# A nanobody against Spiruromorpha prefoldin subunit 5

A phenylalanine on one helix marks this site on prefoldin subunit 5 from Spiruromorpha, with leucines and polar residues around it and another helical stretch alongside. All structures here are computed, and each change in binding is a model's estimate of interface quality, not a measurement.

Target: MHMAVEVSNEKQAIPIADLGVDQLTYFQRQIDQEITFLTESLKELKIFESKFIASEESVVNAAKVPSDGEILVPLTESMYIPAKIADPKNHLIEIGTGYFVEMSTEKAVDYFRRKQAFLKKQMEVIEGVLPEKYRARNAIVDNLQKKINVYCSQVQMNNMNIKK

Starting nanobody: QVQLQESGGGLVQAGESLRLSCAASGGTSDIFVMGWFRQAPGKEREFVASIFWIVGTTYAMDFVKGRFTISRDNSKNTLYLQMNSLKPEDTAVYYCAAGRPDGSFEDPEDYDYWGQGTQVTVSS

The two are predicted to dock like this:
Amino acid sequence: MHMAVEVSNEKQAIPIADLGVDQLTYFQRQIDQEITFLTESLKELKIFESKFIASEESVVNAAKVPSDGEILVPLTESMYIPAKIADPKNHLIEIGTGYFVEMSTEKAVDYFRRKQAFLKKQMEVIEGVLPEKYRARNAIVDNLQKKINVYCSQVQMNNMNIKK
Amino acid sequence: QVQLQESGGGLVQAGESLRLSCAASGGTSDIFVMGWFRQAPGKEREFVASIFWIVGTTYAMDFVKGRFTISRDNSKNTLYLQMNSLKPEDTAVYYCAAGRPDGSFEDPEDYDYWGQGTQVTVSS
């Protein structure tokens, strides 16, 4: 594994085993920030996907109400009245920034499914990159640990020699 | 095809603030991440910060944390960079970039679309 290191204002690929403690510490912070960026983005994308899935279910379920079917509508917390849905096949769909568009059930389902597919595409890109980032992080941590262990052993040997 | 146009650059004194804007137009459906880069005279293009376009999570270099803030307004398809406490070493041409950075978010080669740049000059 090689890491890009700036030397005299030029980037060079240097084997990870040749990097010093300061360089490895820098790369660990950088890779951790990149992983956090990716994982937080993935979490937010999953939340958006879940909302579009729930919206699709709601539109489908609303369309199942018969045109002359009755529903109970709350008038108060403890009182309901019978009512009918006038147009169960058309829906007001928020398409962002508070703007609404009237759509048939078929068009609304298509809209939500396209949004789900777009989000899945973005999540797949992130999921494809994360294994590489974790492998890089593990290599950095392993080499950092080795460098720290060697340094500590050398300091202990030097301190013993000086005291003698 | 995506087009990016930076604005808001100029000459300011050290310690002052400046806000850069980047208007995105064209087919933006392929944009996953947008970011700011800068290039000082005689130096390579340097990553500043990026934002995951749809959800707004951000990533920034340590040298700008606390002073620069990346943000976006999806309703206007506009990316921002708020730069506070400016220093002479922040003097550079600032570039807006967009794309699918499949490898590294800090590598200019992983961004597909670029603006023409806006000059920021900070005098002491």
């Amino acid at each position: 594994m090689h890491m890009a290191v700036e030397v005299s204002n030029e980037k060079q690929a240097i084997p990870i085993a040749d990097l010093g403690v300061d360089q490895l510490t820098y790369f660990q912070r950088q890779i951790d920030q990149e992983i956090t960026f990716l994982t937080e983005s993935l979490k937010e994308l999953k939340i958006f996907e879940s909302k579009f899935i729930a919206s699709e279910e709601s539109v489908v379920n609303a369309a199942k109400v018969p045109s002359d079917g009755e529903i109970l509508v709350p008038l108060t917390e403890s009182m309901y009245i019978p009512a009918k849905i006038a147009d169960p096949k058309n829906h007001l769909i928020e398409i962002g920034t508070g703007y609404f568009v009237e759509m048939s059930t078929e068009k609304a389902v298509d809209y939500f499914r396209r949004k789900q597919a777009f989000l899945k595409k973005q999540m797949e890109v992130i999921e494809g990159v994360l294994p590489e980032k974790y492998r890089a992080r593990n290599a950095i941590v392993d080499n950092l640990q080795k460098k720290i262990n060697v340094y500590c052993s050398q300091v202990q040997m030097n301190n013993m020699n000086i005291k003698k | 095809q995506v087009q990016l146009q930076e604005s808001g650059g100029g000459l300011v004194q050290a310690g002052e603030s400046l806000r850069l804007s980047c208007a995105a137009s064209g087919g933006t459906s392929d944009i996953f991440v947008m970011g700011w880069f800068r290039q000082a005279p005689g130096k390579e293009r340097e990553f500043v910060a990026s934002i995951f376009w749809i959800v707004g999570t951000t990533y920034a270099m340590d040298f700008v944390k606390g002073r620069f803030t990346i943000s976006r307004d999806n309703s206007k398809n506009t990316l921002y960079l708020q730069m506070n406490s400016l220093k002479p070493e922040d003097t550079a041409v600032y570039y807006c970039a967009a794309g699918r950075p499949d490898g590294s978010f800090e590598d200019p080669e992983d961004y597909d679309y670029w603006g023409q740049g806006t000059q920021v000059t900070v005098s002491s």

Numbering runs sequentially along each chain, without an antibody scheme. Mutations are always in the nanobody, and each mutant is built from and compared with the template, the best design so far.

## T57Y and D102L

T57 in CDR2 lies against the target's F37 and E40 and hydrogen-bonds to its S41. D102 in CDR3 only grazes target V129. Binding-wise, the T57Y/D102L mutant is predicted to be badly impaired. It has no reliable placement on the target. Tyrosine may be too large to preserve the S41 bond, though D102L could also be responsible.

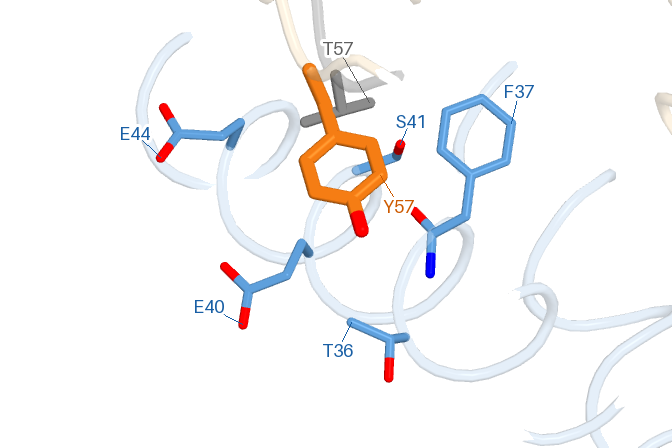
T57Y with target T36, F37, E40, S41 and E44, showing the old side chain in gray, the new in orange and the target's residues in blue. The close-ups each come from a single predicted structure, whose polar contacts are dashed; the text follows the consensus of the predictions, so the two can differ.

## G103W and F105V

In CDR3, the backbone of G103 hydrogen-bonds to target K133, and F105 rests on target F37 and L38. The G103W/F105V mutant probably binds much less strongly, by the model's estimate. No dependable pose emerges. Tryptophan could restrict the loop and valine offers less surface, but their effects cannot be separated.

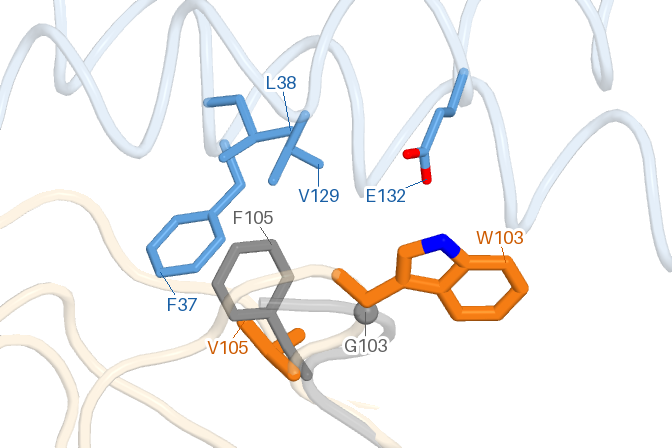
G103W and F105V laid onto the earlier pose, with target F37, L38, V129 and E132.

## F105I

This mutation changes only the ring that meets target F37 and L38. Introduce F105I and what you get is a steep decline in predicted binding. The model cannot dock it with confidence. In this template, the hold on the target may depend on the ring's broad surface.

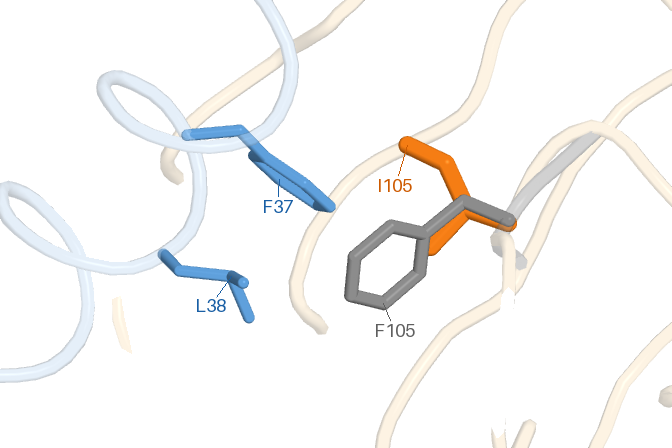
F105I laid onto the earlier pose, with target F37 and L38.

## I54T and D102N

I54 in CDR2 sits against target F48 and F118, while D102 brushes target V129. Checked I54T with D102N in silico; it looks like a binder upgrade, and both mutations enter the template.

T54 packs against target L45 and hydrogen-bonds to Q122, while N102 remains marginal. Binder T57 adds packing on target S41, and binder D30 loses its salt bridge to target K121. Threonine's methyl and hydroxyl plausibly suit a spot that mixes nonpolar and polar groups, although removing the charge at 102 may also help.

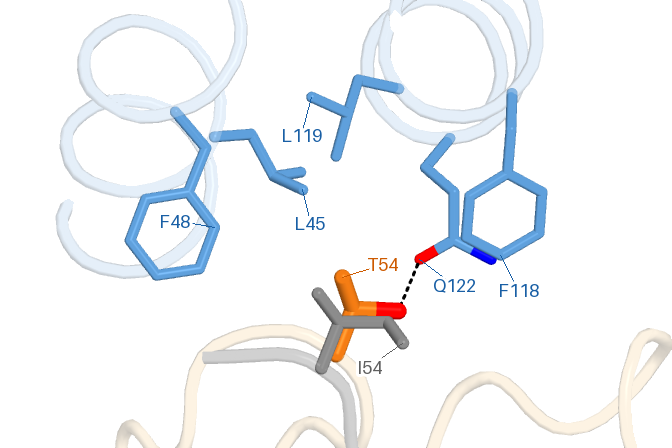
I54T with target L45, F48, F118, L119 and Q122.

## S29A

S29 in CDR1 has only glancing contact with target F118. The predicted binding call for S29A is a large loss. The complex is left uncertain, and so slight a contact does not explain why. The hydroxyl may help shape the loop.

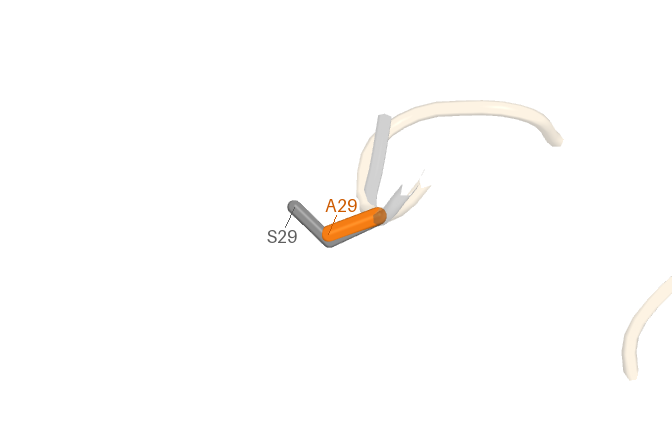
S29A laid onto the earlier pose, with no target residue near enough to draw.

## F32L and V55T

F32 in CDR1 covers target Q122 and V125. V55 in CDR2 nestles among target S41, E44, L45 and F48. In modelled binding, the F32L/V55T mutant is severely impaired. No trustworthy arrangement is found. Either shrinking the side chain at 32 or placing a hydroxyl near the target's L45 and F48 could weaken nonpolar packing.

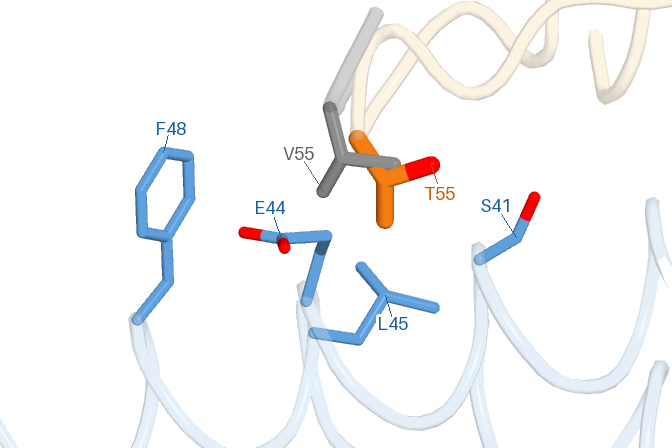
V55T laid onto the earlier pose, with target S41, E44, L45 and F48.

## V33I and T57E

V33 in CDR1 touches target F37. T57 contacts target F37, E40 and S41, with a hydrogen bond to the serine. The V33I/T57E mutant is expected to bind far less strongly. Its position on the target is unresolved. Glutamate would bring negative charge near the target's E40 and E44 and, like tyrosine, replace a short hydroxyl side chain with a long one. Crowding from I33 is also possible.

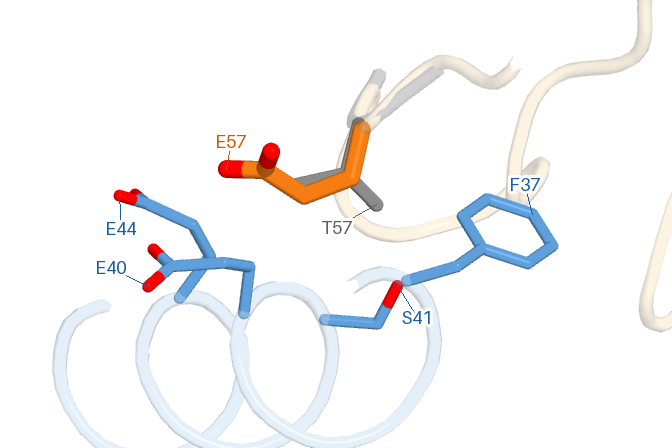
T57E laid onto the earlier pose, with target F37, E40, S41 and E44.

## N102D and S104K

N102 skims target V129, and S104 in CDR3 hydrogen-bonds to target Q30 and E34. Introduce N102D with S104K and computed binding declines sharply. The model settles on no convincing pose. Lysine might seem a match for the target's E34, but it is probably too long to reproduce serine's bonds. The restored charge at 102 may share the blame.

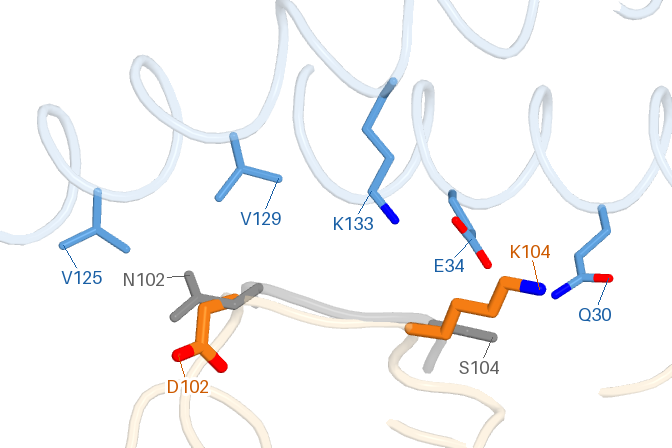
S104K and N102D laid onto the earlier pose, with target Q30, E34, V125, V129 and K133.

## F105I with T54 and N102 in place

F105 now lies against target E34, F37 and L38. Checked in silico on this template, F105I looks like a binder upgrade and is carried forward.

I105 packs on target E34 and F37, and its backbone hydrogen-bonds to E34. Its packing on L38 is gone, as is that of binder T57 on target E40. A smaller side chain may let the backbone approach the glutamate. The same mutation fared far worse before I54T and D102N, so it presumably needs support from one or both.

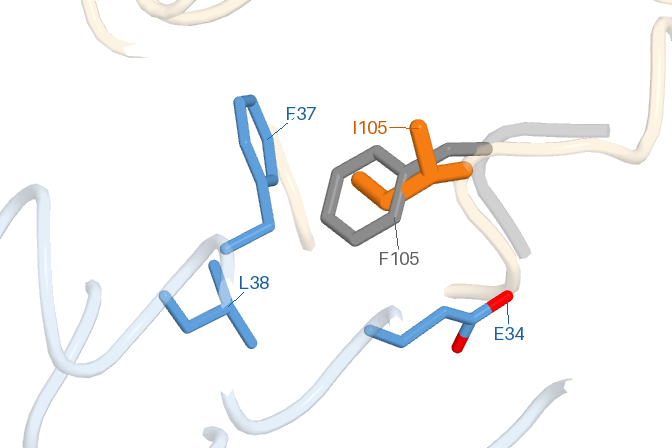
F105I with target E34, F37 and L38.

## P101F

P101 in CDR3 sits against target L38 and V125, spanning the two helical stretches. The modelled binding call for P101F is about no change, and the template keeps its proline. The nanobody takes a different pose, with F101 on target V21 and Y151. The similar result therefore does not show that phenylalanine fits the original site.

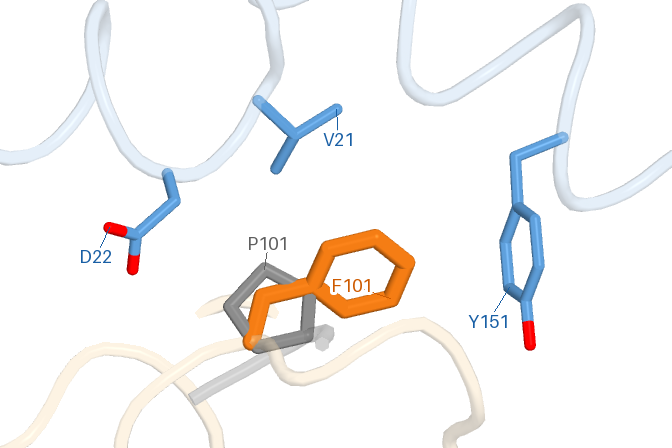
P101F with target V21, D22 and Y151, the old binder laid onto the new pose.

## P101L

Leucine now replaces the same proline between target L38 and V125. Binding-wise, the prediction has P101L heavily impaired. The pose changes again, and L101 meets target Y151. Proline's rigid ring may hold CDR3 in the original arrangement, and leucine may compensate less well than an aromatic ring once the nanobody moves.

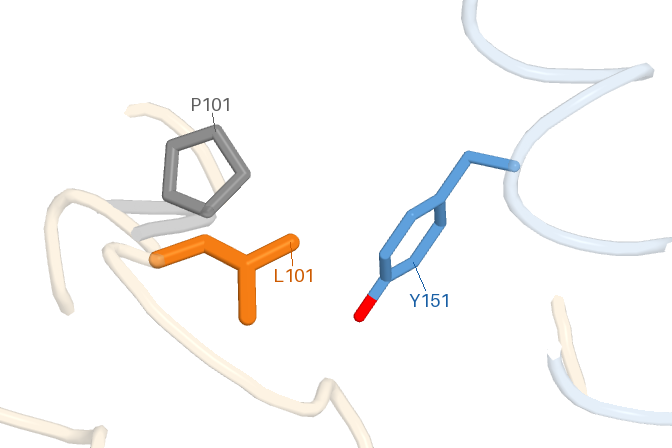
P101L with target Y151, the old binder laid onto the new pose.

## P108K

P108 in CDR3 is just within reach of target K11. The P108K mutant is predicted to bind much less strongly. No credible complex results. Lysine could repel the target's K11, and losing proline could loosen the loop.

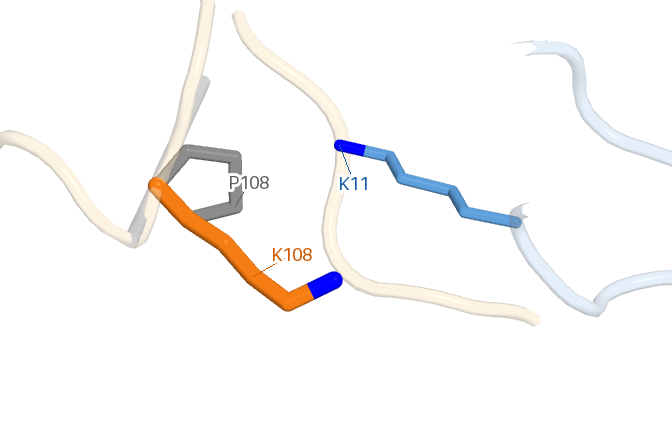
P108K laid onto the earlier pose, with target K11.

## T54I

T54 rests on target L45 and hydrogen-bonds to Q122. Introduce T54I, restoring the starting residue, and what you get is a large drop in expected binding. The model no longer places the nanobody reliably. This reversion isolates position 54 and supports threonine in this template, probably because isoleucine is bulkier and cannot make the hydrogen bond.

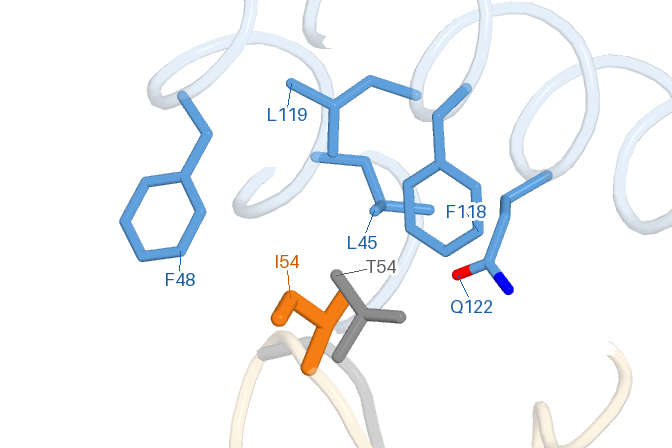
T54I laid onto the earlier pose, with target L45, F48, F118, L119 and Q122.

## T58P and P101T

T58 in CDR2 grazes target F37, while P101 contacts target L38 and V125. Checked T58P with P101T in silico; it looks like a major binder downgrade.

P58 still only brushes F37, and T101 has no consistent target contact. Binder F32 trades target Q122 for I126, and the hydrogen bonds from binder G103 to target K133 and binder S104 to target E34 disappear. That fits a CDR3 loosened without its proline, although P58 could also distort CDR2.

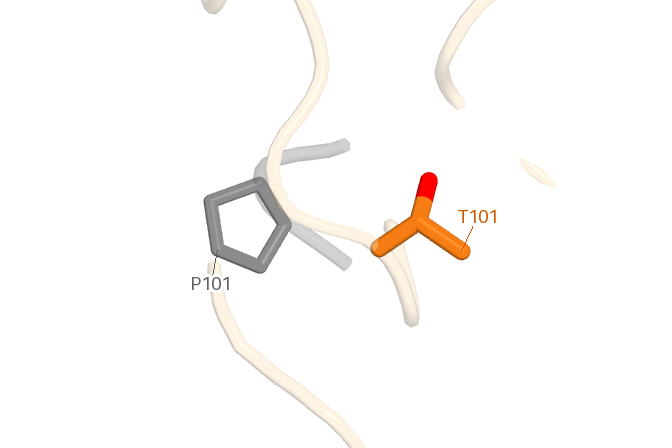
P101T with the old binder laid onto the new pose and no target residue near enough to draw.

## V55I

V55 is surrounded by target S41, E44, L45 and F48. The computed binding call for V55I is a large loss. I55 keeps the same partners, but binder T57 loses its packing on target S41. The extra carbon may nudge CDR2 outward, though the contacts alone hardly account for so large an effect.

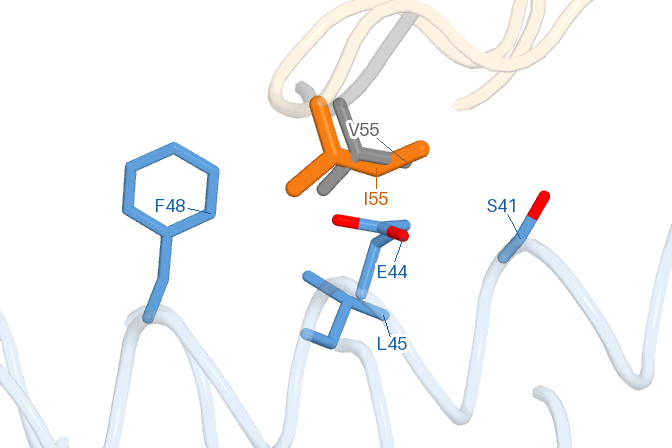
V55I with target S41, E44, L45 and F48.

## What this target wants

The best design carries I54T, D102N and F105I. Its predicted binding is far better than the starting nanobody's, with moderate confidence in the interface.

Final nanobody: QVQLQESGGGLVQAGESLRLSCAASGGTSDIFVMGWFRQAPGKEREFVASIFWTVGTTYAMDFVKGRFTISRDNSKNTLYLQMNSLKPEDTAVYYCAAGRPNGSIEDPEDYDYWGQGTQVTVSS

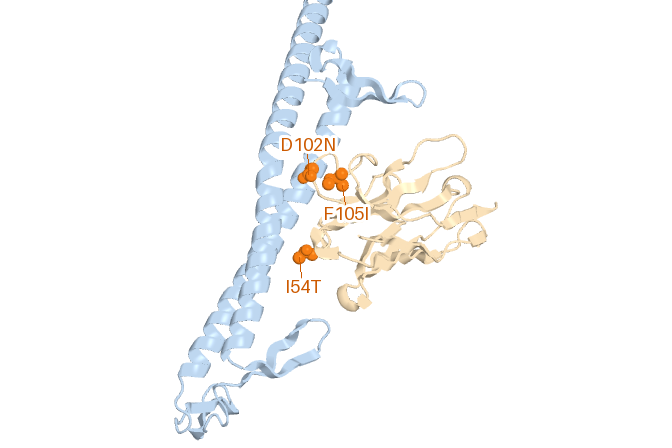
The final complex, with the target pale blue, the binder pale orange and side chains that differ from the start as orange spheres.

The predictions favor surrounding target F37 with binder V33, F52, T57, Y59 and I105. Aromatic F32 and F52 also reach the second helical stretch, including target Q122. In CDR2 they favor compact side chains: threonine at 54 for target Q122, valine at 55 against L45 and F48, and threonine at 57 for S41.

In CDR3, the favored design has proline at 101 against target L38 and V125, glycine at 103 bonding to K133, and serine at 104 bonding to Q30 and E34. Isoleucine at 105 is preferred only in the template containing T54 and N102, and the separate value of N102 is unresolved. Binder D62 and D107 form salt bridges with target R29 and K11, while binder E44 remains near the like-charged target E6.

The predictions argue against isoleucine at 54 or 55, alanine at 29, lysine at 108 and replacing P101. Long side chains at 57, 103 and 104 also look risky, although each was tested only alongside another mutation.